Side-chain substitutions in a minibinder for a phosphopantetheinyl transferase

The target is a 4'-phosphopantetheinyl transferase superfamily protein from Actinomycetota.

Target sequence: MRDVLARTPGMIDRLFCSGEQAYAETSADPARPYAARFAAKEAVLKSLGLGLGGMRFTEIEVVRFADGHPELVLHGEAADVAKTHGAGRFLISLSHTDTLAQAMVVALAS

Starting binder sequence: SLTYDEFLAAARRAFAGVPGVESVDLAFVAEDPSDPMSLDHFPISDSDDRSLAERLERAARRFLRLLNQ

Backbone model:
Amino acid sequence: MRDVLARTPGMIDRLFCSGEQAYAETSADPARPYAARFAAKEAVLKSLGLGLGGMRFTEIEVVRFADGHPELVLHGEAADVAKTHGAGRFLISLSHTDTLAQAMVVALAS
Amino acid sequence: SLTYDEFLAAARRAFAGVPGVESVDLAFVAEDPSDPMSLDHFPISDSDDRSLAERLERAARRFLRLLNQ
Repeated sequence: MRDVLARTPGMIDRLFCSGEQAYAETSADPARPYAARFAAKEAVLKSLGLGLGGMRFTEIEVVRFADGHPELVLHGEAADVAKTHGAGRFLISLSHTDTLAQAMVVALAS
Repeated sequence: SLTYDEFLAAARRAFAGVPGVESVDLAFVAEDPSDPMSLDHFPISDSDDRSLAERLERAARRFLRLLNQ
């Protein structure tokens, strides 16, 4: 993740909304929160049976609350697509090791 | 060591039969510089396996508590 973001101008803006970028840039190592958020977006697509083009990644937002817990917020067309596929809400868990980021997504019925 | 499929199966077992759960899925992203952002095949060390499994179990228990409110 780190090298892709560094080598590809505009990739951050294609993958992450402004709120996610603002959060990630407060980290000593922004690549870690970016990798976690990318994993979360991939897990959302998988949970709905969609490929990479199924939703705009900037419309799948990971929001961190003051206590540190993450939530998923879907915007615009992504929210409509999720509803069409029977998902009304998502629970999310993010974690990482030294070498990888992990996201688990639970899709809940509407 | 555990594979992606084994982690996924364990996560899905934790929510088996829970009303309102439509799906459970996982994604992993490697920080390796050569990584094409592919998530389904990566080597996991034995220490990483244990840490990730513990974190998944803890998250699953938290989610199950939320769903039983």

None of these binders has been made or assayed, so every structure and binding effect is a prediction.

1. What does L26F+P33K+L56H do to the starting binder, the first baseline? Its strand residue L26 rests on target M104, loop residue P33 on target D3, and L56, in the second helix, on target Q102 and M104. The variant is predicted to bind more weakly and is dropped. F26 keeps M104 and gains a backbone hydrogen bond to target K46, K33 hardly reaches the target, and H56 hydrogen-bonds to Q102 but leaves M104. Binder Y4 also loses its bond to K46. Reduced nonpolar packing may contribute, but no single substitution can be blamed.

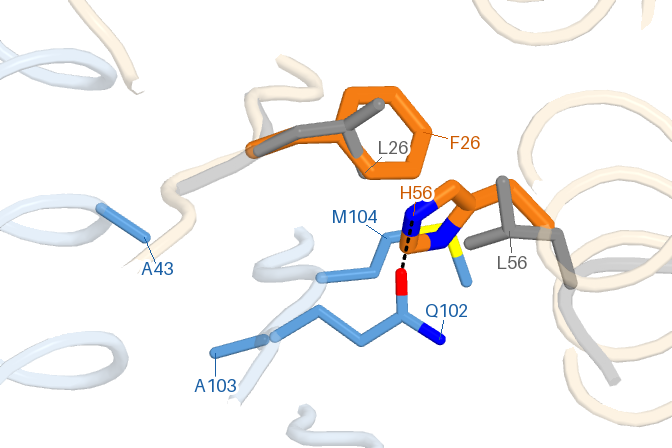
L26F and L56H near target A43, Q102, A103 and M104, with old side chains gray, new ones orange and target residues blue. Throughout, dashed lines are the polar contacts of just the one model drawn; only those that persist from model to model count as bonds in the text.

2. Binder F63, in the second helix, covers target strand residues L91, I92, S93, M104 and V106. How does F63L fare? It is predicted to bind more tightly and becomes the baseline. Leucine keeps all those partners except V106, and binder F15 and A59 now reach M104, while binder V24 leaves it. A smaller hydrophobic side chain may let the helices settle more comfortably against the target's sheet.

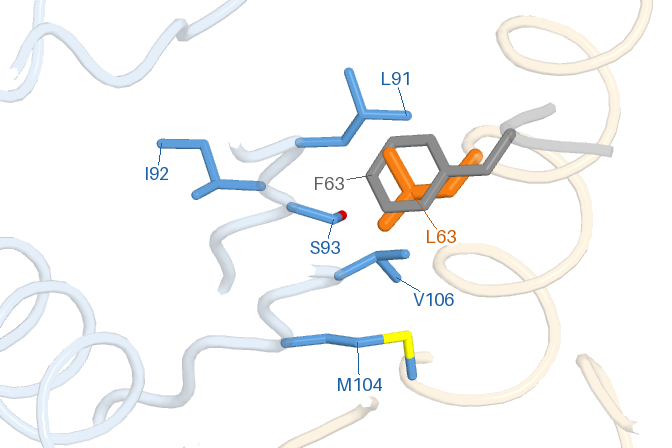
F63L beside target L91, I92, S93, M104 and V106.

3. What follows from V29I+A30I+L67M? On the binder strand, V29 contacts target M1, A35, F38 and A39 and pairs with the backbone of A101, while A30 only grazes M1, T99 and L100. In the second helix, L67 lies against target L91 and L108. This combination is predicted to bind far more weakly, so the baseline stands. I29 loses M1, I30 packs against L100, and M67 keeps its partners, while binder F15 and A60 leave target M104. Extra bulk on the strand could be shifting the binder, though the round does not separate the substitutions.

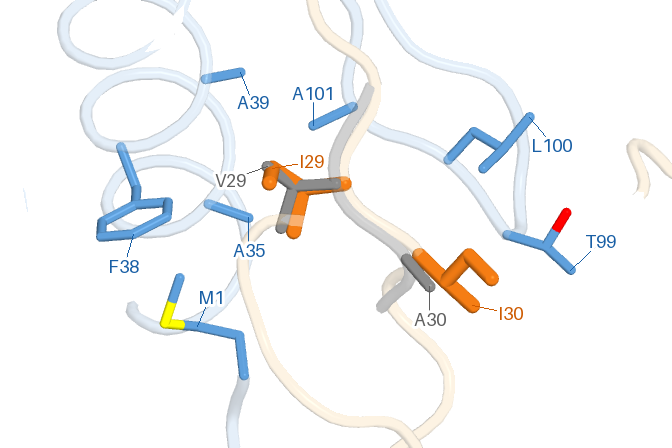
V29I and A30I among target M1, A35, F38, A39 and L100.

4. Binder strand residue A27 faces target helix residues A39, E42 and A43 and pairs with the backbone of A103. What is the effect of A27K? The binder is predicted to bind more weakly, and alanine stays. Lysine retains these contacts but forms no salt bridge with E42 and comes close to target K46, which loses its salt bridge to binder D40. Crowding and repulsion between positive charges are likely causes.

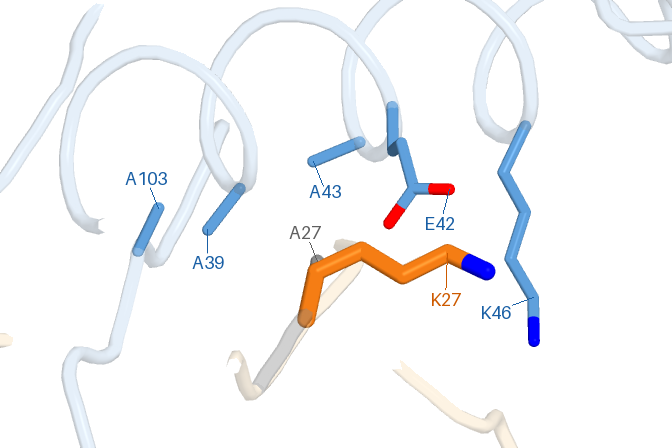
A27K with target A39, E42, A43, K46 and A103.

5. What happens with P33S, which replaces the binder loop proline resting on target D3? This version is predicted to bind more tightly and is carried forward. The backbone of S33 hydrogen-bonds to that of target M1, binder E31 gains backbone bonds to target M1 and R2, and binder D32 forms a salt bridge with R2. Proline restricts the backbone and lacks an amide hydrogen, so serine plausibly frees the loop to align with the target's N-terminus.

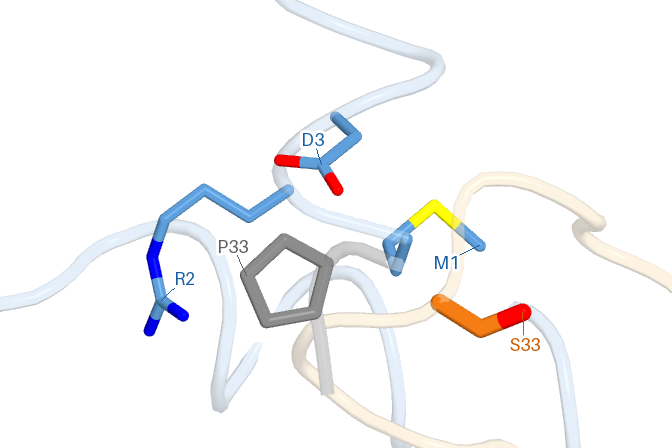
P33S beside target M1, R2 and D3.

6. In the binder's first helix, F15 leans on target M104 and V106. How does the complex respond to F15D? The variant is predicted to bind far more weakly and is discarded. No reliable bound arrangement emerges, so its contacts cannot be described. Aspartate presumably removes hydrophobic packing and puts a charge where shedding water is costly, and it might also disturb the binder's own fold.

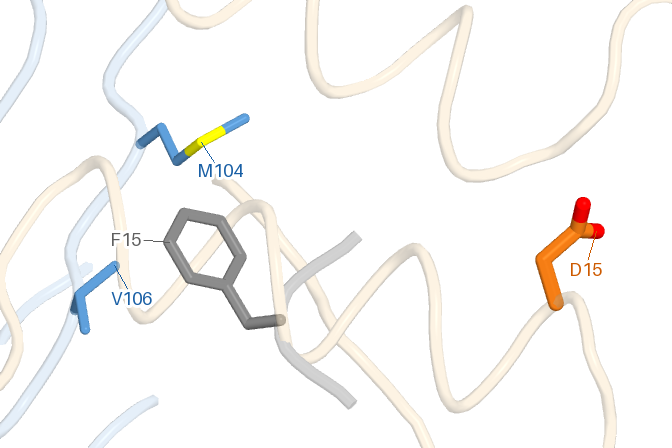
F15D superimposed on the baseline's pose, with target M104 and V106.

7. What does L26I+A27R+F28Y do along the binder strand? L26 touches target M104, A27 faces target A39, E42 and A43, and F28 lies on target Q102. The design is predicted to bind more weakly, leaving the baseline in place. I26 keeps M104, Y28 adds a hydrogen bond to Q102, and R27 forms a salt bridge with E42 but also approaches target K46. As in round 4, a long positive side chain at position 27 is suspect, although its effect is not isolated here.

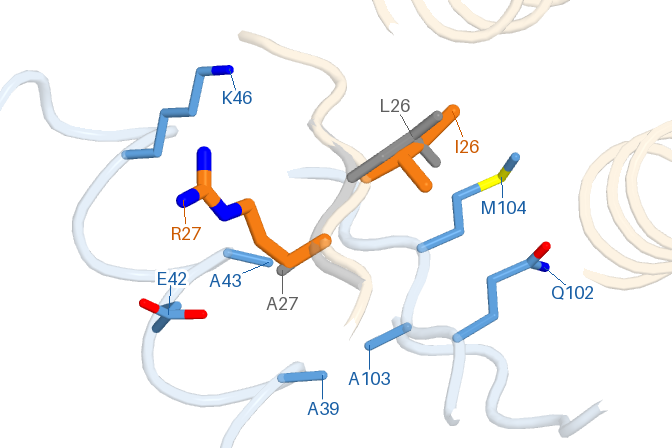
A27R and L26I near target A39, E42, A43, K46 and M104.

8. Binder loop residue S33 holds target M1 through a backbone hydrogen bond. Does S33L make a difference? The leucine variant is predicted to bind more weakly, so serine remains. The M1 bond survives, and the local contacts do not explain the result. Farther away, binder E31 loses a hydrogen bond to target H96 and binder R55 leaves target S95. A small polar residue may simply suit this loop better than a hydrophobic one that finds no target surface to cover.

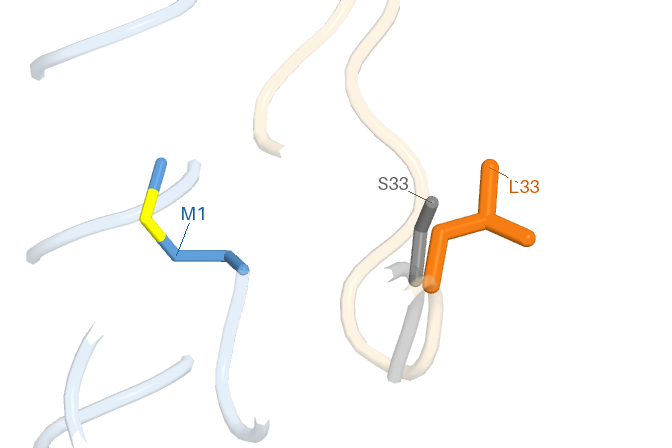
S33L next to target M1.

9. What comes of L52A, in the binder's second helix, where leucine sits against target Q102? It is predicted to bind more weakly and is not kept. Alanine makes only glancing contact with target T97 and Q102. Its methyl group is probably too short to fill the space between the helix and the target.

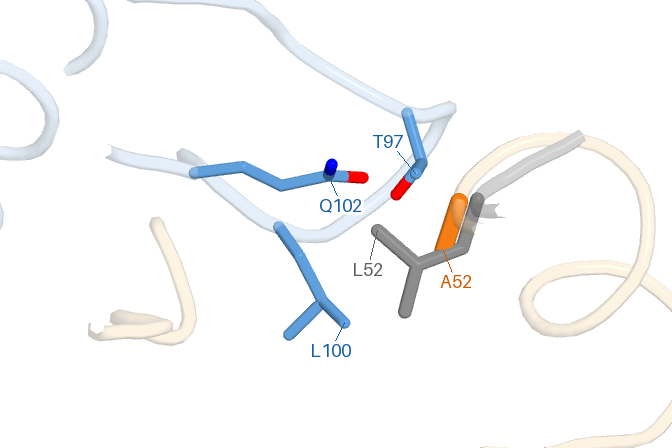
L52A with target T97, L100 and Q102.

10. Binder D48, also in the second helix, hydrogen-bonds to target loop residue T99. How does D48Y compare? With tyrosine, the binder is predicted to bind more weakly, and D48 is retained. Y48 still bonds to T99 and adds packing against T99 and L100, but binder E31 loses its bond to target H96 and binder R55 its packing on target S95. Accommodating the ring may cost more elsewhere than it gains locally.

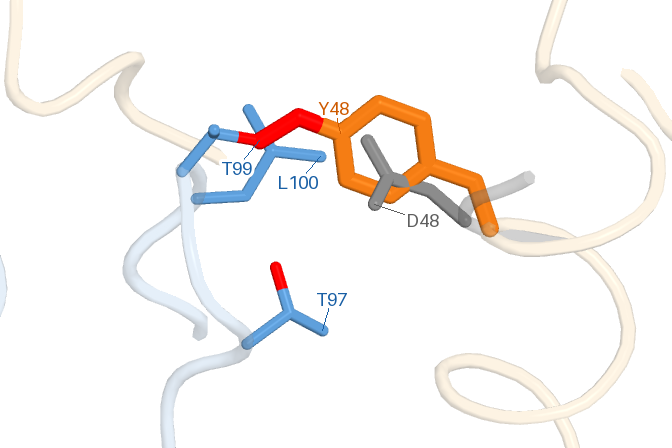
D48Y beside target T97, T99 and L100.

11. What is the result of A30P+R55N+A59Q? Binder strand residue A30 bonds to the backbone of target M1. In the second helix, R55 lies along target S95, H96 and T97, bonding to the H96 backbone, and A59 touches target M104. The combination is predicted to bind more tightly and becomes the baseline. P30 keeps the M1 bond and packs against target L100. N55 keeps the H96 bond and adds hydrogen bonds to target S95 and Q102, while Q59 bonds to the backbone of target S93 and still touches M104. The amides appear well matched to these polar groups on the sheet, but the gain belongs to the set as a whole.

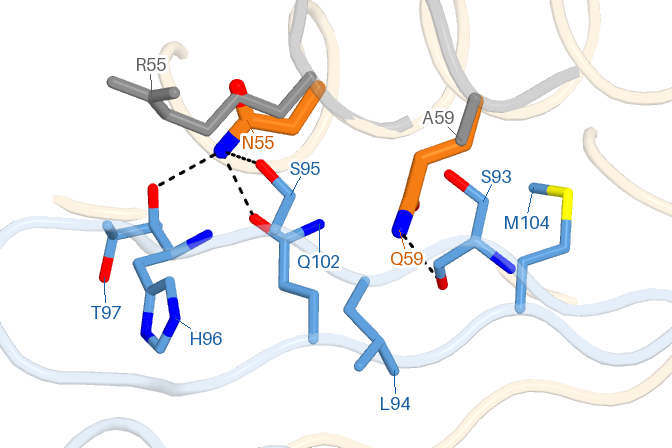
R55N and A59Q facing target S93, S95, H96, Q102 and M104.

12. Binder N55 now hydrogen-bonds to target S95, Q102 and the H96 backbone. What does N55Q, one methylene longer, do? It is predicted to bind more weakly, so asparagine stays. Glutamine keeps the S95 and H96 bonds but loses Q102 and the packing against S95, and nearby binder residues slip off target T97 and L100. Since both side chains end in an amide, reach seems to be the deciding factor.

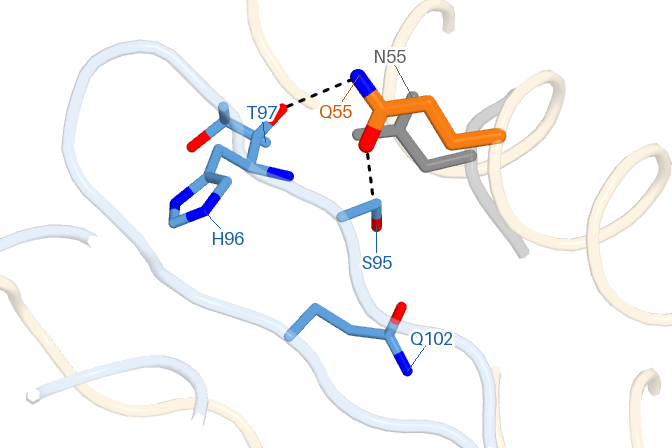
N55Q with target S95, H96, T97 and Q102.

13. How does F28E+P36R+L63Y fare? Binder strand residue F28 rests on target Q102, loop residue P36 on target V4, and helix residue L63 on target L91, I92, S93 and M104. The variant is predicted to bind far more weakly and is set aside. It cannot be placed on the target with confidence, so the cause is uncertain. Each substitution makes a nonpolar contact residue charged or more polar, and tyrosine restores the bulk removed in round 2. Any of these could contribute.

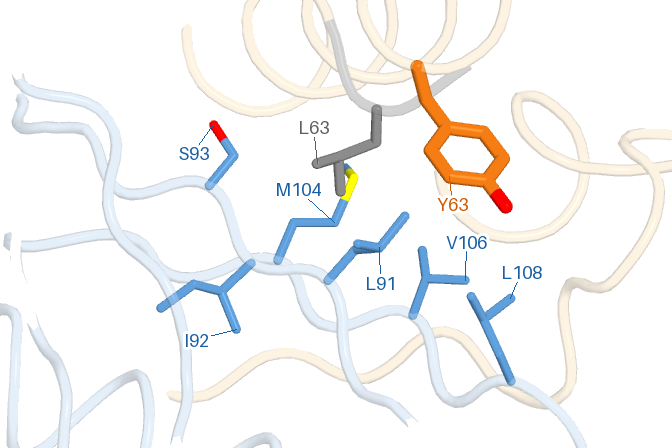
L63Y superimposed on the baseline's pose, near target L91, I92, S93, M104, V106 and L108.

14. Binder loop residue E31 bonds to the backbones of target M1, R2 and T99, packs against R32, T99 and L100, and makes a salt bridge to R32 and a hydrogen bond to H96. What does E31L change? It is predicted to bind about as tightly, and the baseline stands. Leucine gives up the salt bridge and H96 bond but preserves the backbone bonds and packing. Those may be the main contribution here, since charged groups also interact well with water.

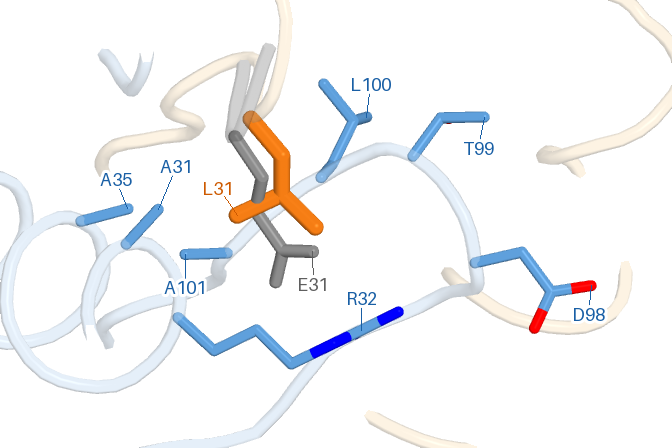
E31L among target R32, T99, L100 and their neighbors.

15. What about D25E, where the binder strand touches target K46 and S47 and pairs with the backbone of V105? Predicted binding is essentially unchanged, and D25 is kept. Glutamate preserves those contacts and reaches target A43. Binder D40 gains a salt bridge to K46, while binder D48 leaves target L100. The site appears to accept either length of acidic side chain.

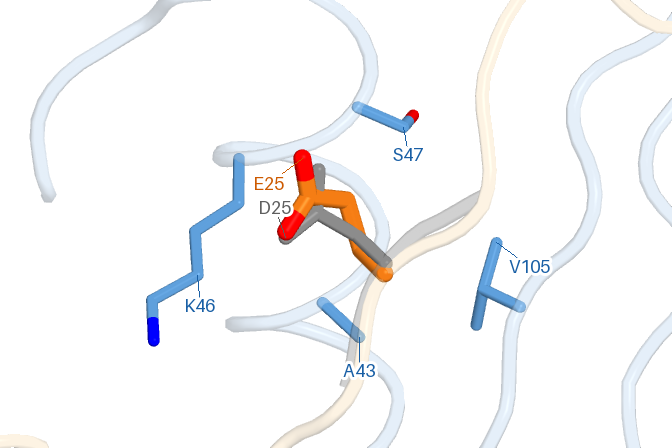
D25E beside target A43, K46, S47 and V105.

16. In this baseline, binder A27 touches target A39 and A43 and pairs with the backbone of A103. How does A27S behave? It is predicted to bind about as well as the baseline and is not adopted. Serine keeps these contacts and adds a hydrogen bond to target E42. It is probably tolerated because it is small and uncharged, with the new bond perhaps just repaying the cost of stripping water from the hydroxyl.

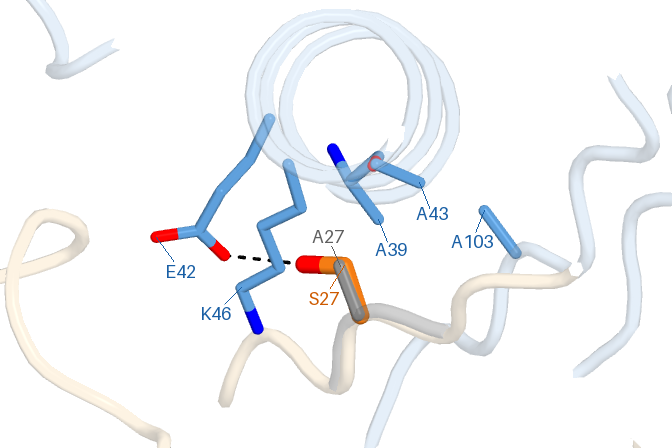
A27S with target A39, E42, A43, K46 and A103.

17. What does L52V do, now that this binder helix residue contacts target T97, L100 and Q102? The variant is predicted to bind with similar strength, and leucine stays. Valine loses that packing, but its backbone hydrogen-bonds to Q102, as does binder Q59. These bonds may compensate. Valine also retains more bulk than the alanine of round 9, although the two were tried on different baselines.

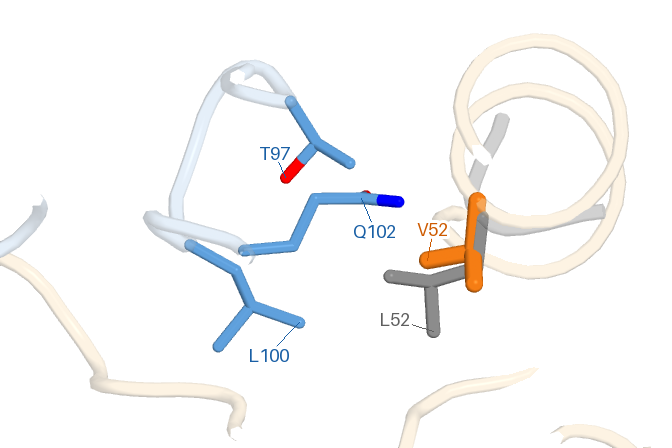
L52V near target T97, L100 and Q102.

18. Binder L56, in the second helix, lies against target M104. What is the effect of L56A? Predicted binding stays about level, and the baseline is retained. Alanine scarcely reaches target Q102 or M104, while binder D40 gains a salt bridge to target K46 and binder Q59 bonds to the Q102 backbone. Other binder residues still cover M104, which may make this leucine dispensable.

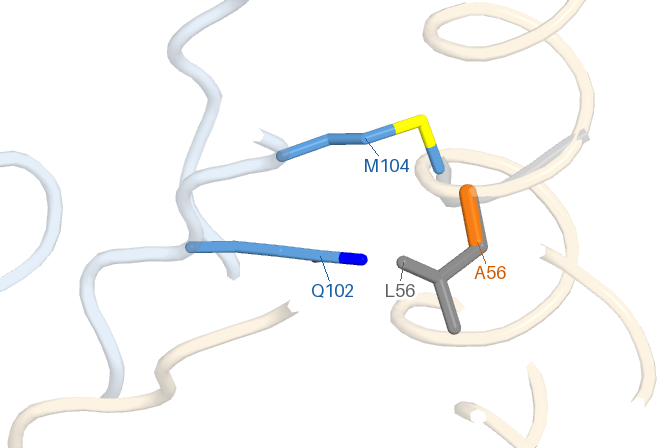
L56A beside target Q102 and M104.

The best design is the baseline from round 11, which carries A30P+P33S+R55N+A59Q+F63L. It is predicted to bind far more tightly than the starting binder, and its interface is modelled with confidence.

Final binder sequence: SLTYDEFLAAARRAFAGVPGVESVDLAFVPEDSSDPMSLDHFPISDSDDRSLAENLERQARRLLRLLNQ

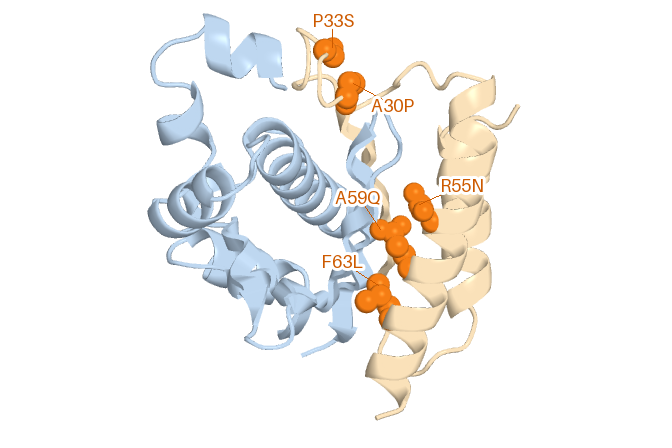
The final complex, with the target pale blue, the binder pale orange and side chains that differ from the start shown as orange spheres.

The predictions favor a binder that extends the target's sheet, with binder residues 20, 22, 23, 25, 27 and 29 making backbone bonds along target A101 to A109. Position 27 is best kept small and uncharged, as alanine or serine, while position 25 accepts either acid. In the following loop, serine is favored over proline or leucine at 33, where the backbone meets the target's N-terminus, and position 31 can do without its charge.

On the face of the sheet, the predictions favor hydrophobic cover for target L91, M104 and V106, with phenylalanine at binder position 15 and leucine in preference to phenylalanine at 63. Near target S93, S95 and Q102, they favor N55 and Q59, introduced together with P30, and asparagine suits position 55 better than glutamine. Binder position 52 appears to need at least the bulk of valine, whereas 56 tolerates alanine.

The predictions argue against aspartate at binder position 15, a long positive side chain at 27 beside target K46, and tyrosine at 48. The combinations V29I+A30I+L67M and F28E+P36R+L63Y are also strongly disfavored, though the responsible substitutions remain unresolved.